# Editing a helical minibinder against a DUF2695 protein

The binder covered one face of the first helix of its target, a DUF2695 domain-containing protein from Actinomycetes, along with a neighbouring patch of leucine and phenylalanine side chains. Glutamates and arginines bordered this partly nonpolar surface. Every structure and binding effect described here was predicted by computation, not measured.

Target sequence: MDRELIENEAEQILLESSHALLTPKPGECLVCYVDRQFAEFGCDNTHRFAMAYRDHAAPRATALLQRLSVLGACCCDCEMFMNAFHPASRLWTGGYWQPGSDGYDTWVDAEPPARMPPCAGVRRGSVQPCANWDAAR

Starting binder: VNRSSSRFKTLRKYLRKYVKTLKKYREAVGDDVDVDDLIYKYFKRFRRYLELILSPDIAEELLDEVIEEEEF

Structure prediction before any mutation:
């Protein structure tokens, strides 16, 4: 059995594909990474992208999935955006009362940004969101 | 999933290269149980990698499509 073929060609192809498809961008935060990957590939009802981020960028964050569960993202990547994190409040439009002179206050609905700005960056090994995201709790 | 996206096309390209590499290996070393077992393990490895990116159903579908396209 020629293990050199395995180590040389097949392993290299897998590593190159993994780097191209799964490696976070330099300084990219967990939430921006999952948002970008989710937009491209969707949800499979697992934490596959959160786990990929941990494995590539934050290997020491062994409690990541437990912490996401506490924040309300217990089962999959899409729960991260439903329950754990929102776009930072400064990025939203609306979400305030408009006082009238002699009328009643009118609520202007909050609307999230249509697109997130580029990742604001995080320190190496961090699993925290960048400044473009707030925790929901 | 958007199967027409550039990233999905990139993933398919790498899978094609992988299947071609395994095909060349089998042709070079011949048929026997140990070679078949090794090739099967490498297909399982790429399938698990695909499942990190795609749903299990889409990953299996893509793998089967490329195996058939390459006449493995």
């Amino acid at each position: 059995m020629d293990r050199e073929l395995i180590e040389n060609e097949a392993e290299q192809i897998l590593l190159e594909s993994s780097h191209a498809l799964l490696t976070p961008k330099p300084g990219e935060c967990l939430v921006c990474y999952v948002d970008r990957q989710f937009a491209e590939f969707g949800c499979d009802n697992t934490h596959r992208f959160a786990m990929a981020y941990r494995d590539h960028a934050a290997p020491r964050a062994t409690a990541l999935l437990q912490r996401l569960s506490v924040l309300g993202a217990c089962c999959c990547d899409c729960e991260m955006f439903m329950n754990a994190f929102h776009p930072a409040s400064r990025l939203w439009t609306g979400g305030y009362w408009q006082p009238g002179s002699d009328g009643y206050d009118t609520w202007v609905d909050a609307e999230p940004p249509a697109r997130m700005p580029p990742c604001a960056g995080v320190r190496r090994g961090s699993v925290q969101p960048c400044a473009n995201w707030d925790a929901a709790r | 999933v958007n199967r027409s996206s550039s990233r999905f096309k990139t993933l398919r390209k790498y899978l094609r290269k992988y299947v071609k590499t395994l095909k060349k290996y089998r042709e070079a070393v011949g048929d026997d149980v140990d070679v078949d077992d090794l090739i099967y393990k490498y297909f399982k490895r790429f399938r698990r990698y695909l499942e990190l990116i795609l749903s299990p159903d889409i990953a299996e579908e893509l793998l089967d499509e490329v195996i058939e396209e390459e006449e493995f």

Two binder helices lay along the site. Each mutant was made from the incumbent, the best design up to that point, and compared with it.

## The target's first helix and the Leu21 patch

Introducing Y14T+K17W was predicted to lower binding sharply. On binder helix 1, Tyr14 had covered target Ile13, Glu16 and Ser17, while Lys17 had rested on Ile13. The mutant could not be placed reliably on the target. Threonine may have been too short to span that surface, or tryptophan too bulky beside it.

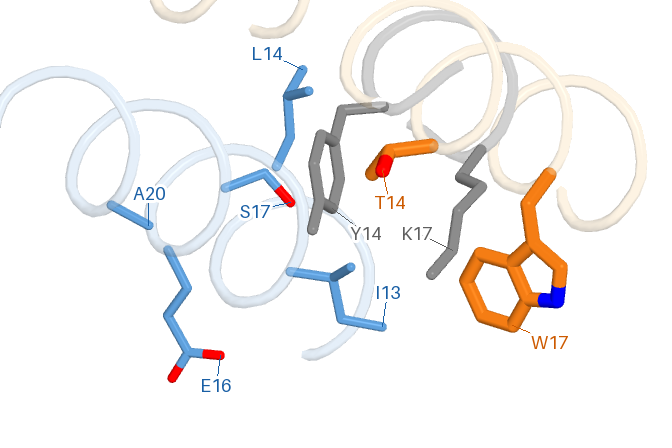
Y14T+K17W near target Ile13, Glu16 and Ser17, with old side chains gray, new ones orange and target residues blue. The close-ups each come from a single predicted structure, whose polar contacts are dashed; the description keeps to bonds found in a majority of the models.

My read on L11F+I53L was a large loss in predicted affinity. Binder Phe11 leaned on target Leu21, which Leu11 had only grazed. At the end of binder helix 2, Leu53 kept the isoleucine's contacts with target Leu21 and Leu22 and its backbone hydrogen bond to Arg48, but exchanged Phe41 for Phe49. Both edits stayed nonpolar, suggesting that shape mattered here.

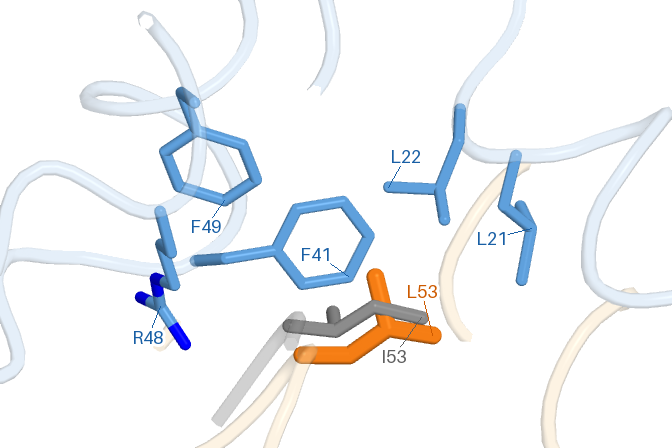
I53L among target Leu21, Leu22, Phe41, Arg48 and Phe49.

Entry R7Y+K17F — predicted effect: strongly unfavorable for binding. Binder Arg7 had hydrogen-bonded to target Gln37 and the Leu21 backbone while lying against Leu21, Glu40 and Phe41. No dependable complex emerged. Tyrosine removed a like-charge approach to target Arg36 but probably could not reproduce arginine's network; replacing binder Lys17 may also have hurt.

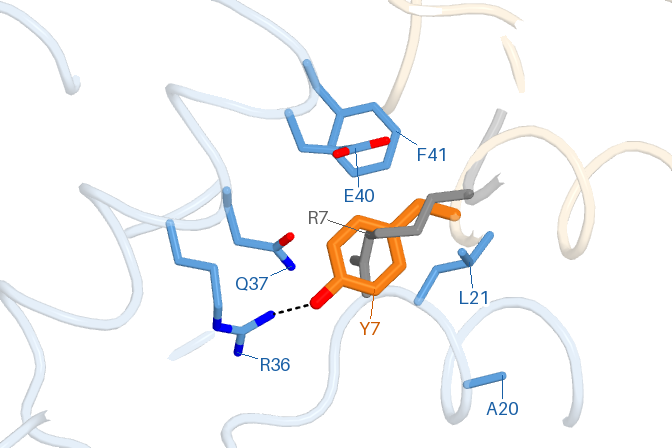
R7Y beside target Leu21, Arg36, Gln37, Glu40 and Phe41.

Introducing R45I+Y49S greatly lowered modelled binding. On binder helix 2, Arg45 had formed a salt bridge with target Glu11 and touched Leu14. Binder Tyr49 had covered target Leu14, Ser17 and Ser18, hydrogen-bonding to both serines. The mutant's position was uncertain, plausibly because it had given up a charge pair and a broad ring together.

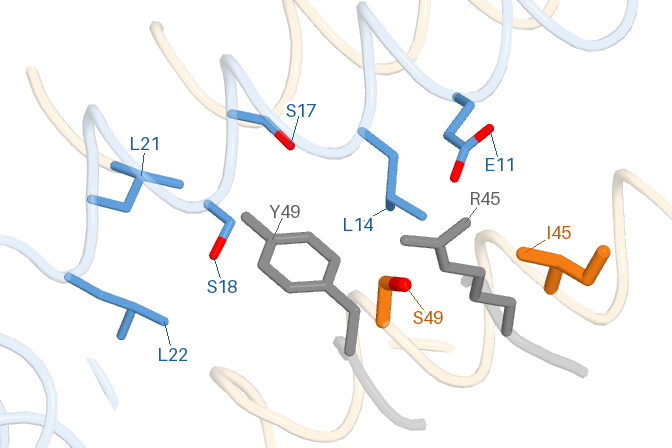
R45I+Y49S with target Glu11, Leu14, Ser17 and Ser18.

## The aromatic face of binder helix 1

I read Y18G+Y25W as a loss in predicted affinity. Binder Tyr18 had sat against target Ala10, Ile13 and Leu14, whereas glycine scarcely reached Ala10. Binder position 25 moved from target Met1 to Ile6, and binder Arg45 lost target Leu14. Emptying a nonpolar contact with a residue that also forms helices poorly was a plausible cause, though Y25W was not tested separately.

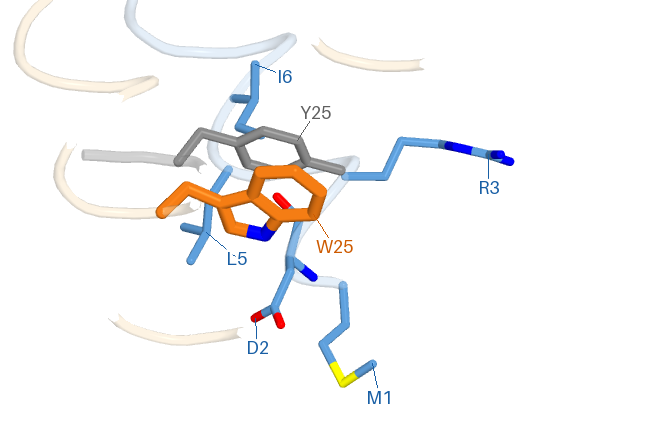
Y25W near target Met1, Arg3 and Ile6.

Entry F8Y+Y14V — computed effect: strongly unfavorable for binding. Binder Phe8 had only brushed target Glu40, so the larger contact at stake was that of binder Tyr14 along the target helix. The mutant had no trustworthy placement. Valine, like the earlier threonine, is short and branched near the backbone, and probably made a poor substitute for the ring.

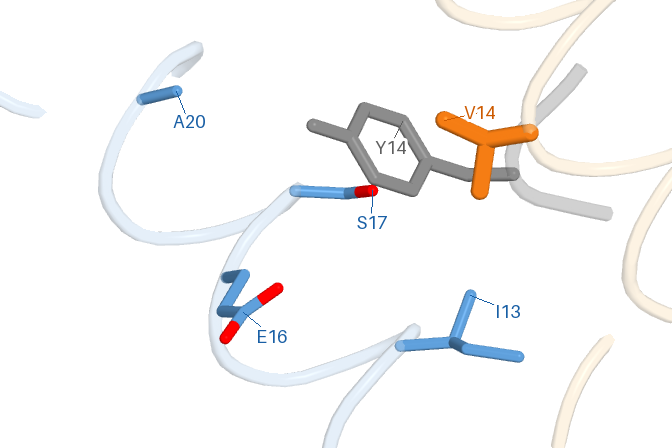
Y14V opposite target Ile13, Glu16, Ser17 and Ala20.

Introducing Y18K+T21K was expected to weaken binding greatly. Binder Thr21 had touched target Glu9, a possible partner for lysine, but the mutant did not settle into a credible complex. One likely difficulty was putting a charge at binder position 18, which had faced the nonpolar target residues Ala10, Ile13 and Leu14.

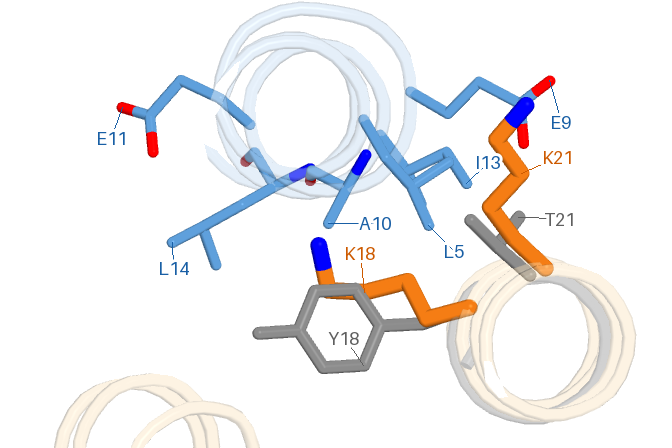
Y18K+T21K laid onto the incumbent's pose, with target Glu9, Ala10, Ile13 and Leu14.

## Binder helix 2 and the interface edges

My read on L11V+I53A was a drop in computed affinity. Binder Val11 met target Leu21. Binder Ala53 still touched target Leu21 and Leu22, but lost Phe41 and the backbone hydrogen bond to Arg48. Farther away, binder Arg45 lost its salt bridge to target Glu11. Alanine may have underfilled the patch and let the helix shift.

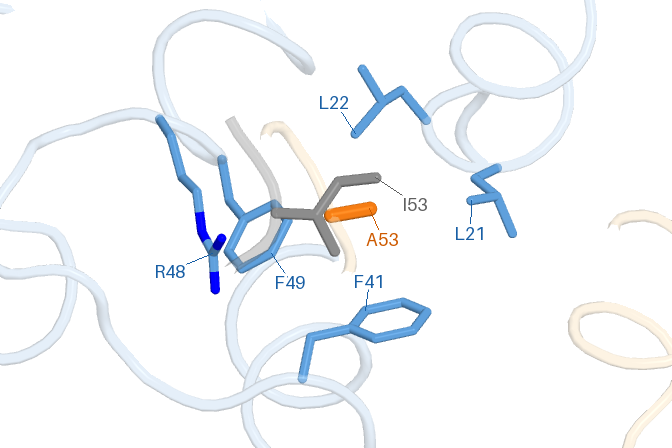
I53A with target Leu21, Leu22, Phe41 and Arg48.

Entry Y42L+Y49N — predicted effect: about neutral for binding. Binder Leu42 touched target Ala10 as the tyrosine had. Binder Asn49 kept target Leu14 but gave up the contacts and hydrogen bonds with Ser17 and Ser18. Those bonds therefore looked dispensable here, although a new contact from binder Leu22 to target Ile6 may have compensated. The starting design remained the incumbent.

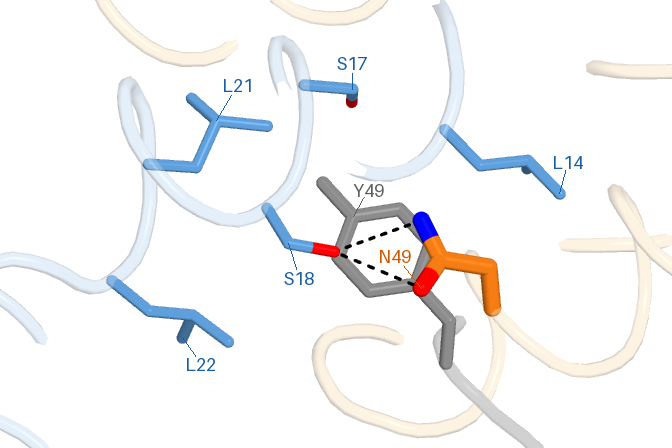
Y49N facing target Leu14, Ser17 and Ser18.

Introducing L52K+I53T cut predicted binding severely. Binder Leu52 had lain at the fringe of target Arg48 and Phe49, with binder Ile53 on the nonpolar patch. The mutant's binding mode was unresolved. Threonine may have been too small and polar for the patch, and lysine may have been repelled by target Arg48.

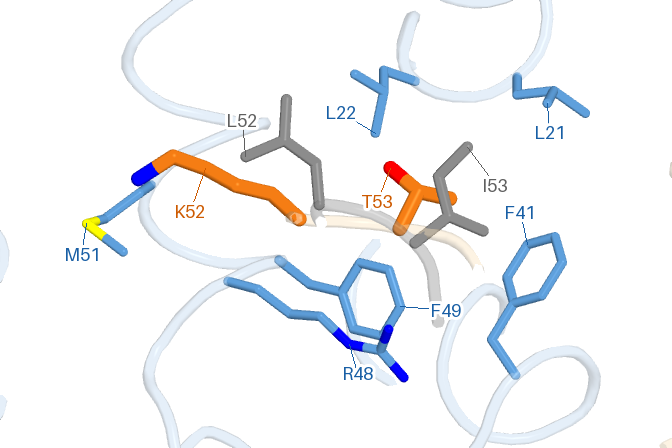
L52K+I53T near target Leu21, Leu22, Phe41, Arg48 and Phe49.

I read K24R+L52Q as a gain in predicted affinity. Binder Arg24 preserved the lysine's salt bridge with target Glu9, and binder Gln52 settled against target Leu22, where leucine had made only marginal contacts nearby. Binder Arg7 lost its contact with target Phe41. Either the added packing or arginine's broader charged group could have helped. This mutant became the incumbent, and both edits were carried forward.

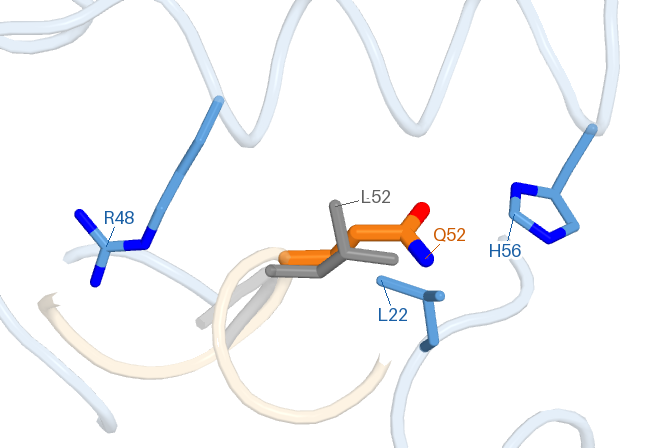
L52Q with target Leu22, Arg48 and His56.

Entry Q52V+I53Y — modelled effect: unfavorable for binding. Binder Val52 lost the glutamine's contact with target Leu22, and the backbone hydrogen bond to target Arg48 passed from binder position 53 to 52. Binder Tyr53 still met target Leu21, Leu22 and Phe41. The patch seemed to accommodate a ring, but perhaps only through a costly rearrangement.

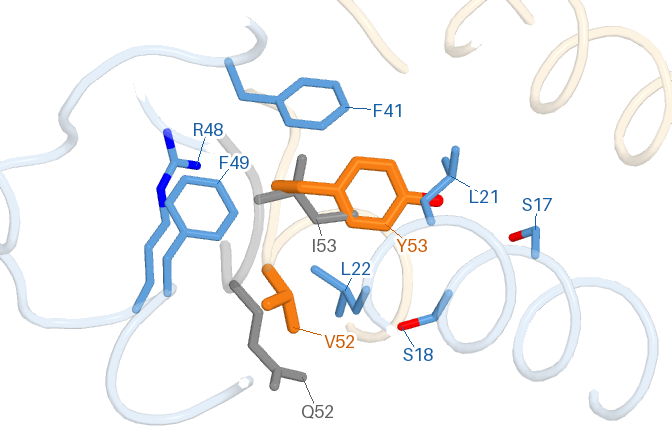
Q52V+I53Y beside target Leu21, Leu22, Phe41 and Arg48.

## The binder loops and flanking positions

Introducing S5N+L54K was predicted to reduce binding steeply. In the incumbent's loops, Ser5 had skimmed target Glu40, and Leu54 had skimmed target Phe41 and Arg48. Binder Asn5 made no lasting contact, while Lys54 hovered near target Asp44 and Arg48. The binder shifted, its Val1 leaving target Phe41 and its Arg7 losing packing against target Leu21. These light loop contacts may have helped set the pose.

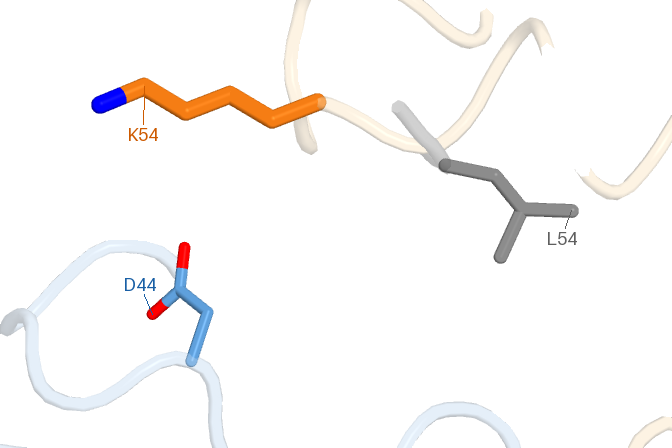
L54K near target Asp44, with the old binder laid onto the new pose.

My read on K17N+E51D was a large fall in modelled affinity. Binder Asn17 hardly reached target Ile13, on which lysine had rested, and binder Asp51 lost the glutamate's faint contact with target Arg48. Binder Tyr18 also came away from target Ile13. Both replacements are shorter and less suited to helices, which may have contributed, but the local contacts did not fully explain so large a loss.

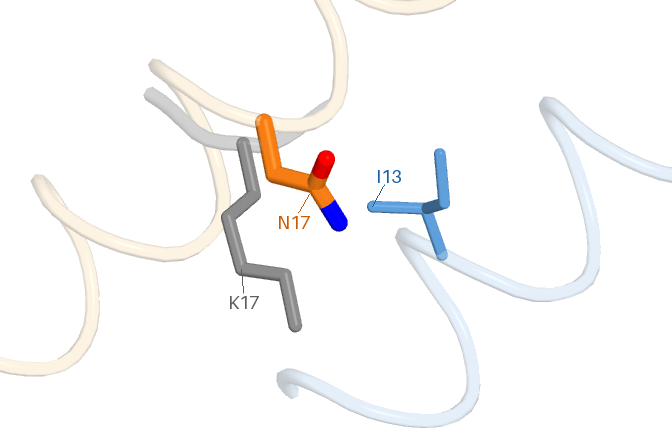
K17N beside target Ile13, with the old binder laid onto the new pose.

## Along the target's first helix

Entry Y14L+Y25E — predicted effect: strongly unfavorable for binding. In the incumbent, Tyr14 had lain over target Glu16 and Ser17, and Tyr25 over target Arg3 and Ile6. With both rings gone, no reliable arrangement was found. Lost surface coverage was a likely cause, and a new glutamate may have suited this acidic target helix poorly.

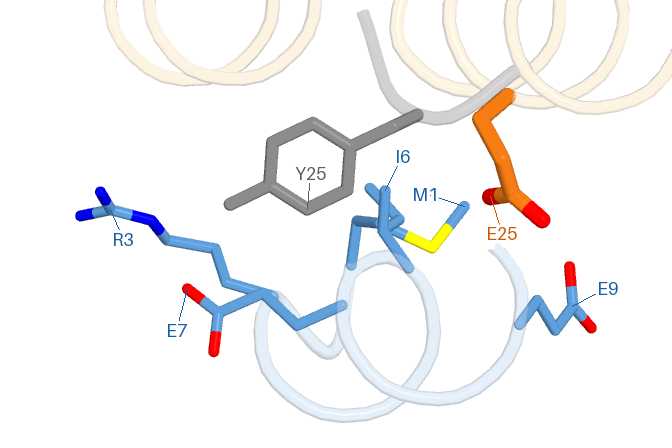
Y25E near target Met1, Arg3, Ile6, Glu7 and Glu9.

Introducing Y14R+R24D lowered computed binding greatly. Binder Arg14 gained a salt bridge with target Glu16 and still touched Ser17. Binder Asp24, however, lost the bridge to target Glu9, and binder Thr21 lost a hydrogen bond to that same residue. Reversing the charge opposite a glutamate was a plausible cost, as was removing the tyrosine; the new bridge did not rescue the pair.

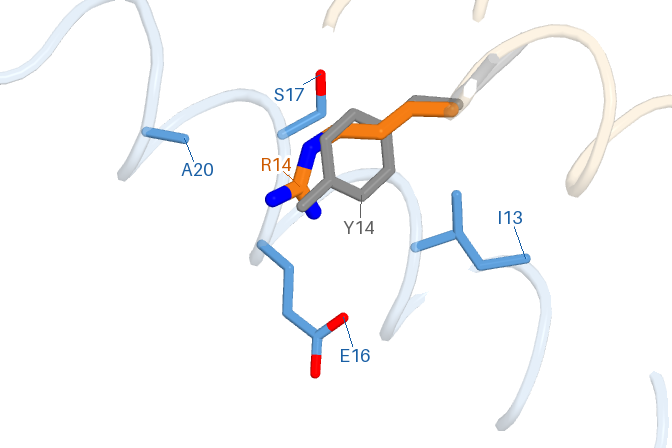
Y14R with target Ile13, Glu16, Ser17 and Ala20.

I read L11I+K17Y as a loss in expected affinity. Binder Ile11 kept target Leu21 and added Phe41, while binder Tyr17 retained target Ile13. Farther along, binder Thr21 lost its contact with target Ile6 and its hydrogen bond to Glu9. Extra contact at one end may have loosened the other, though the explanation was unclear.

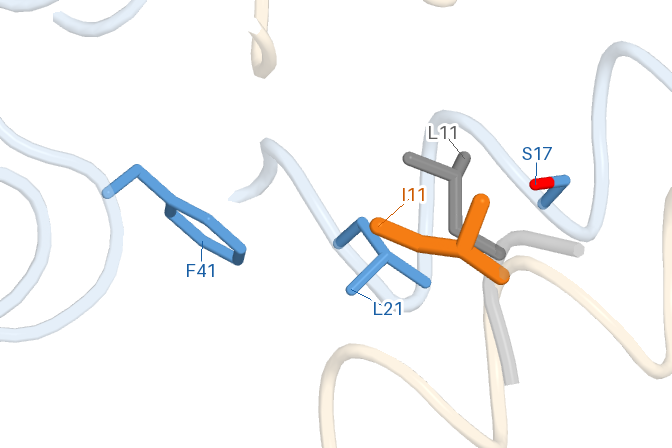
L11I among target Ser17, Leu21 and Phe41.

Entry Y18W+I53S — modelled effect: strongly unfavorable for binding. Binder Tyr18 had fitted against target Ala10 and Ile13, and binder Ile53 against target Leu21, Leu22 and Phe41. The mutant could not be positioned with confidence. Serine probably offered the patch too little nonpolar surface, and tryptophan may have crowded the other site.

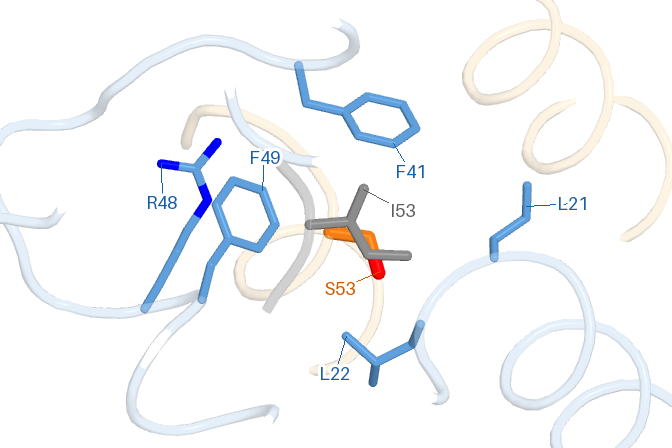
I53S laid onto the incumbent's pose, with target Leu21, Leu22, Phe41 and Arg48.

Introducing Y42K+S55P was predicted to raise binding. Binder Lys42 lay against target Glu7, as Tyr42 had in the incumbent, and binder Leu38 joined it there. Binder Pro55 lightly touched target Phe41 and Cys43 as well as Asp44 and Arg48, which serine had brushed. Binder Arg7 regained target Phe41. Lysine may have complemented the acidic surface, though no salt bridge appeared, or proline may have stiffened the loop. Both edits were kept in the new incumbent.

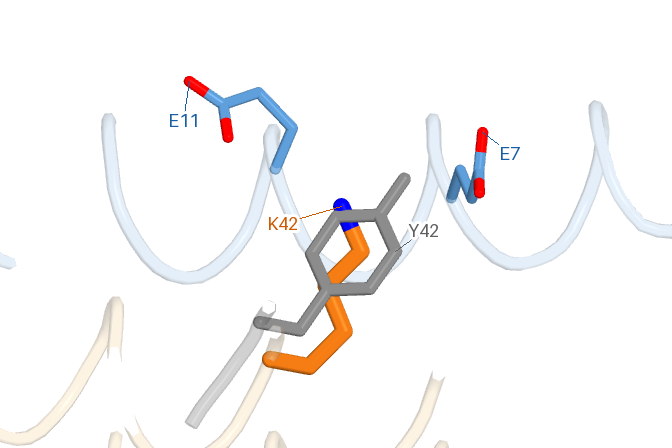
Y42K beside target Glu7 and Glu11.

## The whole interface

The best design carried K24R+Y42K+L52Q+S55P. It was predicted to bind far better than the starting design, and its interface was modelled with confidence.

Final binder: VNRSSSRFKTLRKYLRKYVKTLKRYREAVGDDVDVDDLIYKKFKRFRRYLEQILPPDIAEELLDEVIEEEEF

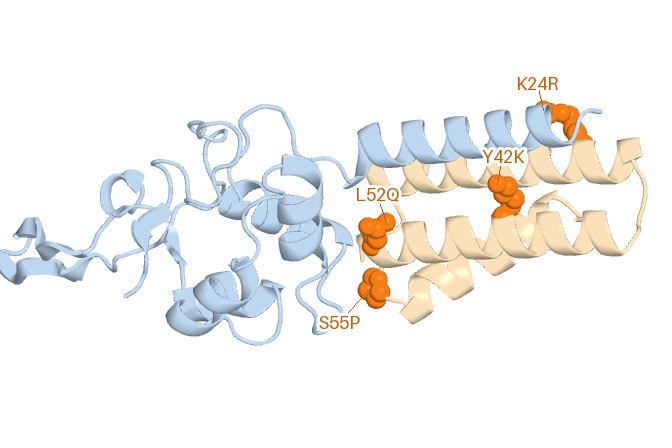
The final complex, with the target pale blue, the binder pale orange and side chains that differ from the start as orange spheres.

The predictions favored keeping the central contacts and adjusting the edges, although paired edits left each position's role an inference. At the centre, they favored binder Ile53 on target Leu21, Leu22 and Phe41, tyrosines at binder positions 14 and 18 along the target helix, and the long side chain of binder Lys17 over target Ile13. Every mutant that changed one of these fared worse. On thinner evidence, they also favored keeping binder Arg7 with its hydrogen bonds, Leu11, Tyr25 and Leu54 for packing, and Arg45 opposite target Glu11. Binder Tyr49 looked more negotiable, since asparagine was tolerated alongside Y42L.

At the edges, the predictions favored positive side chains at binder positions 24 and 42, facing target Glu9 and Glu7, together with binder Gln52 against target Leu22 and proline at binder position 55. They disfavored mutants that shrank, enlarged or reshaped binder Ile53, replaced the helix 1 tyrosines, or set an acidic side chain opposite target Glu9, even when new contacts formed elsewhere.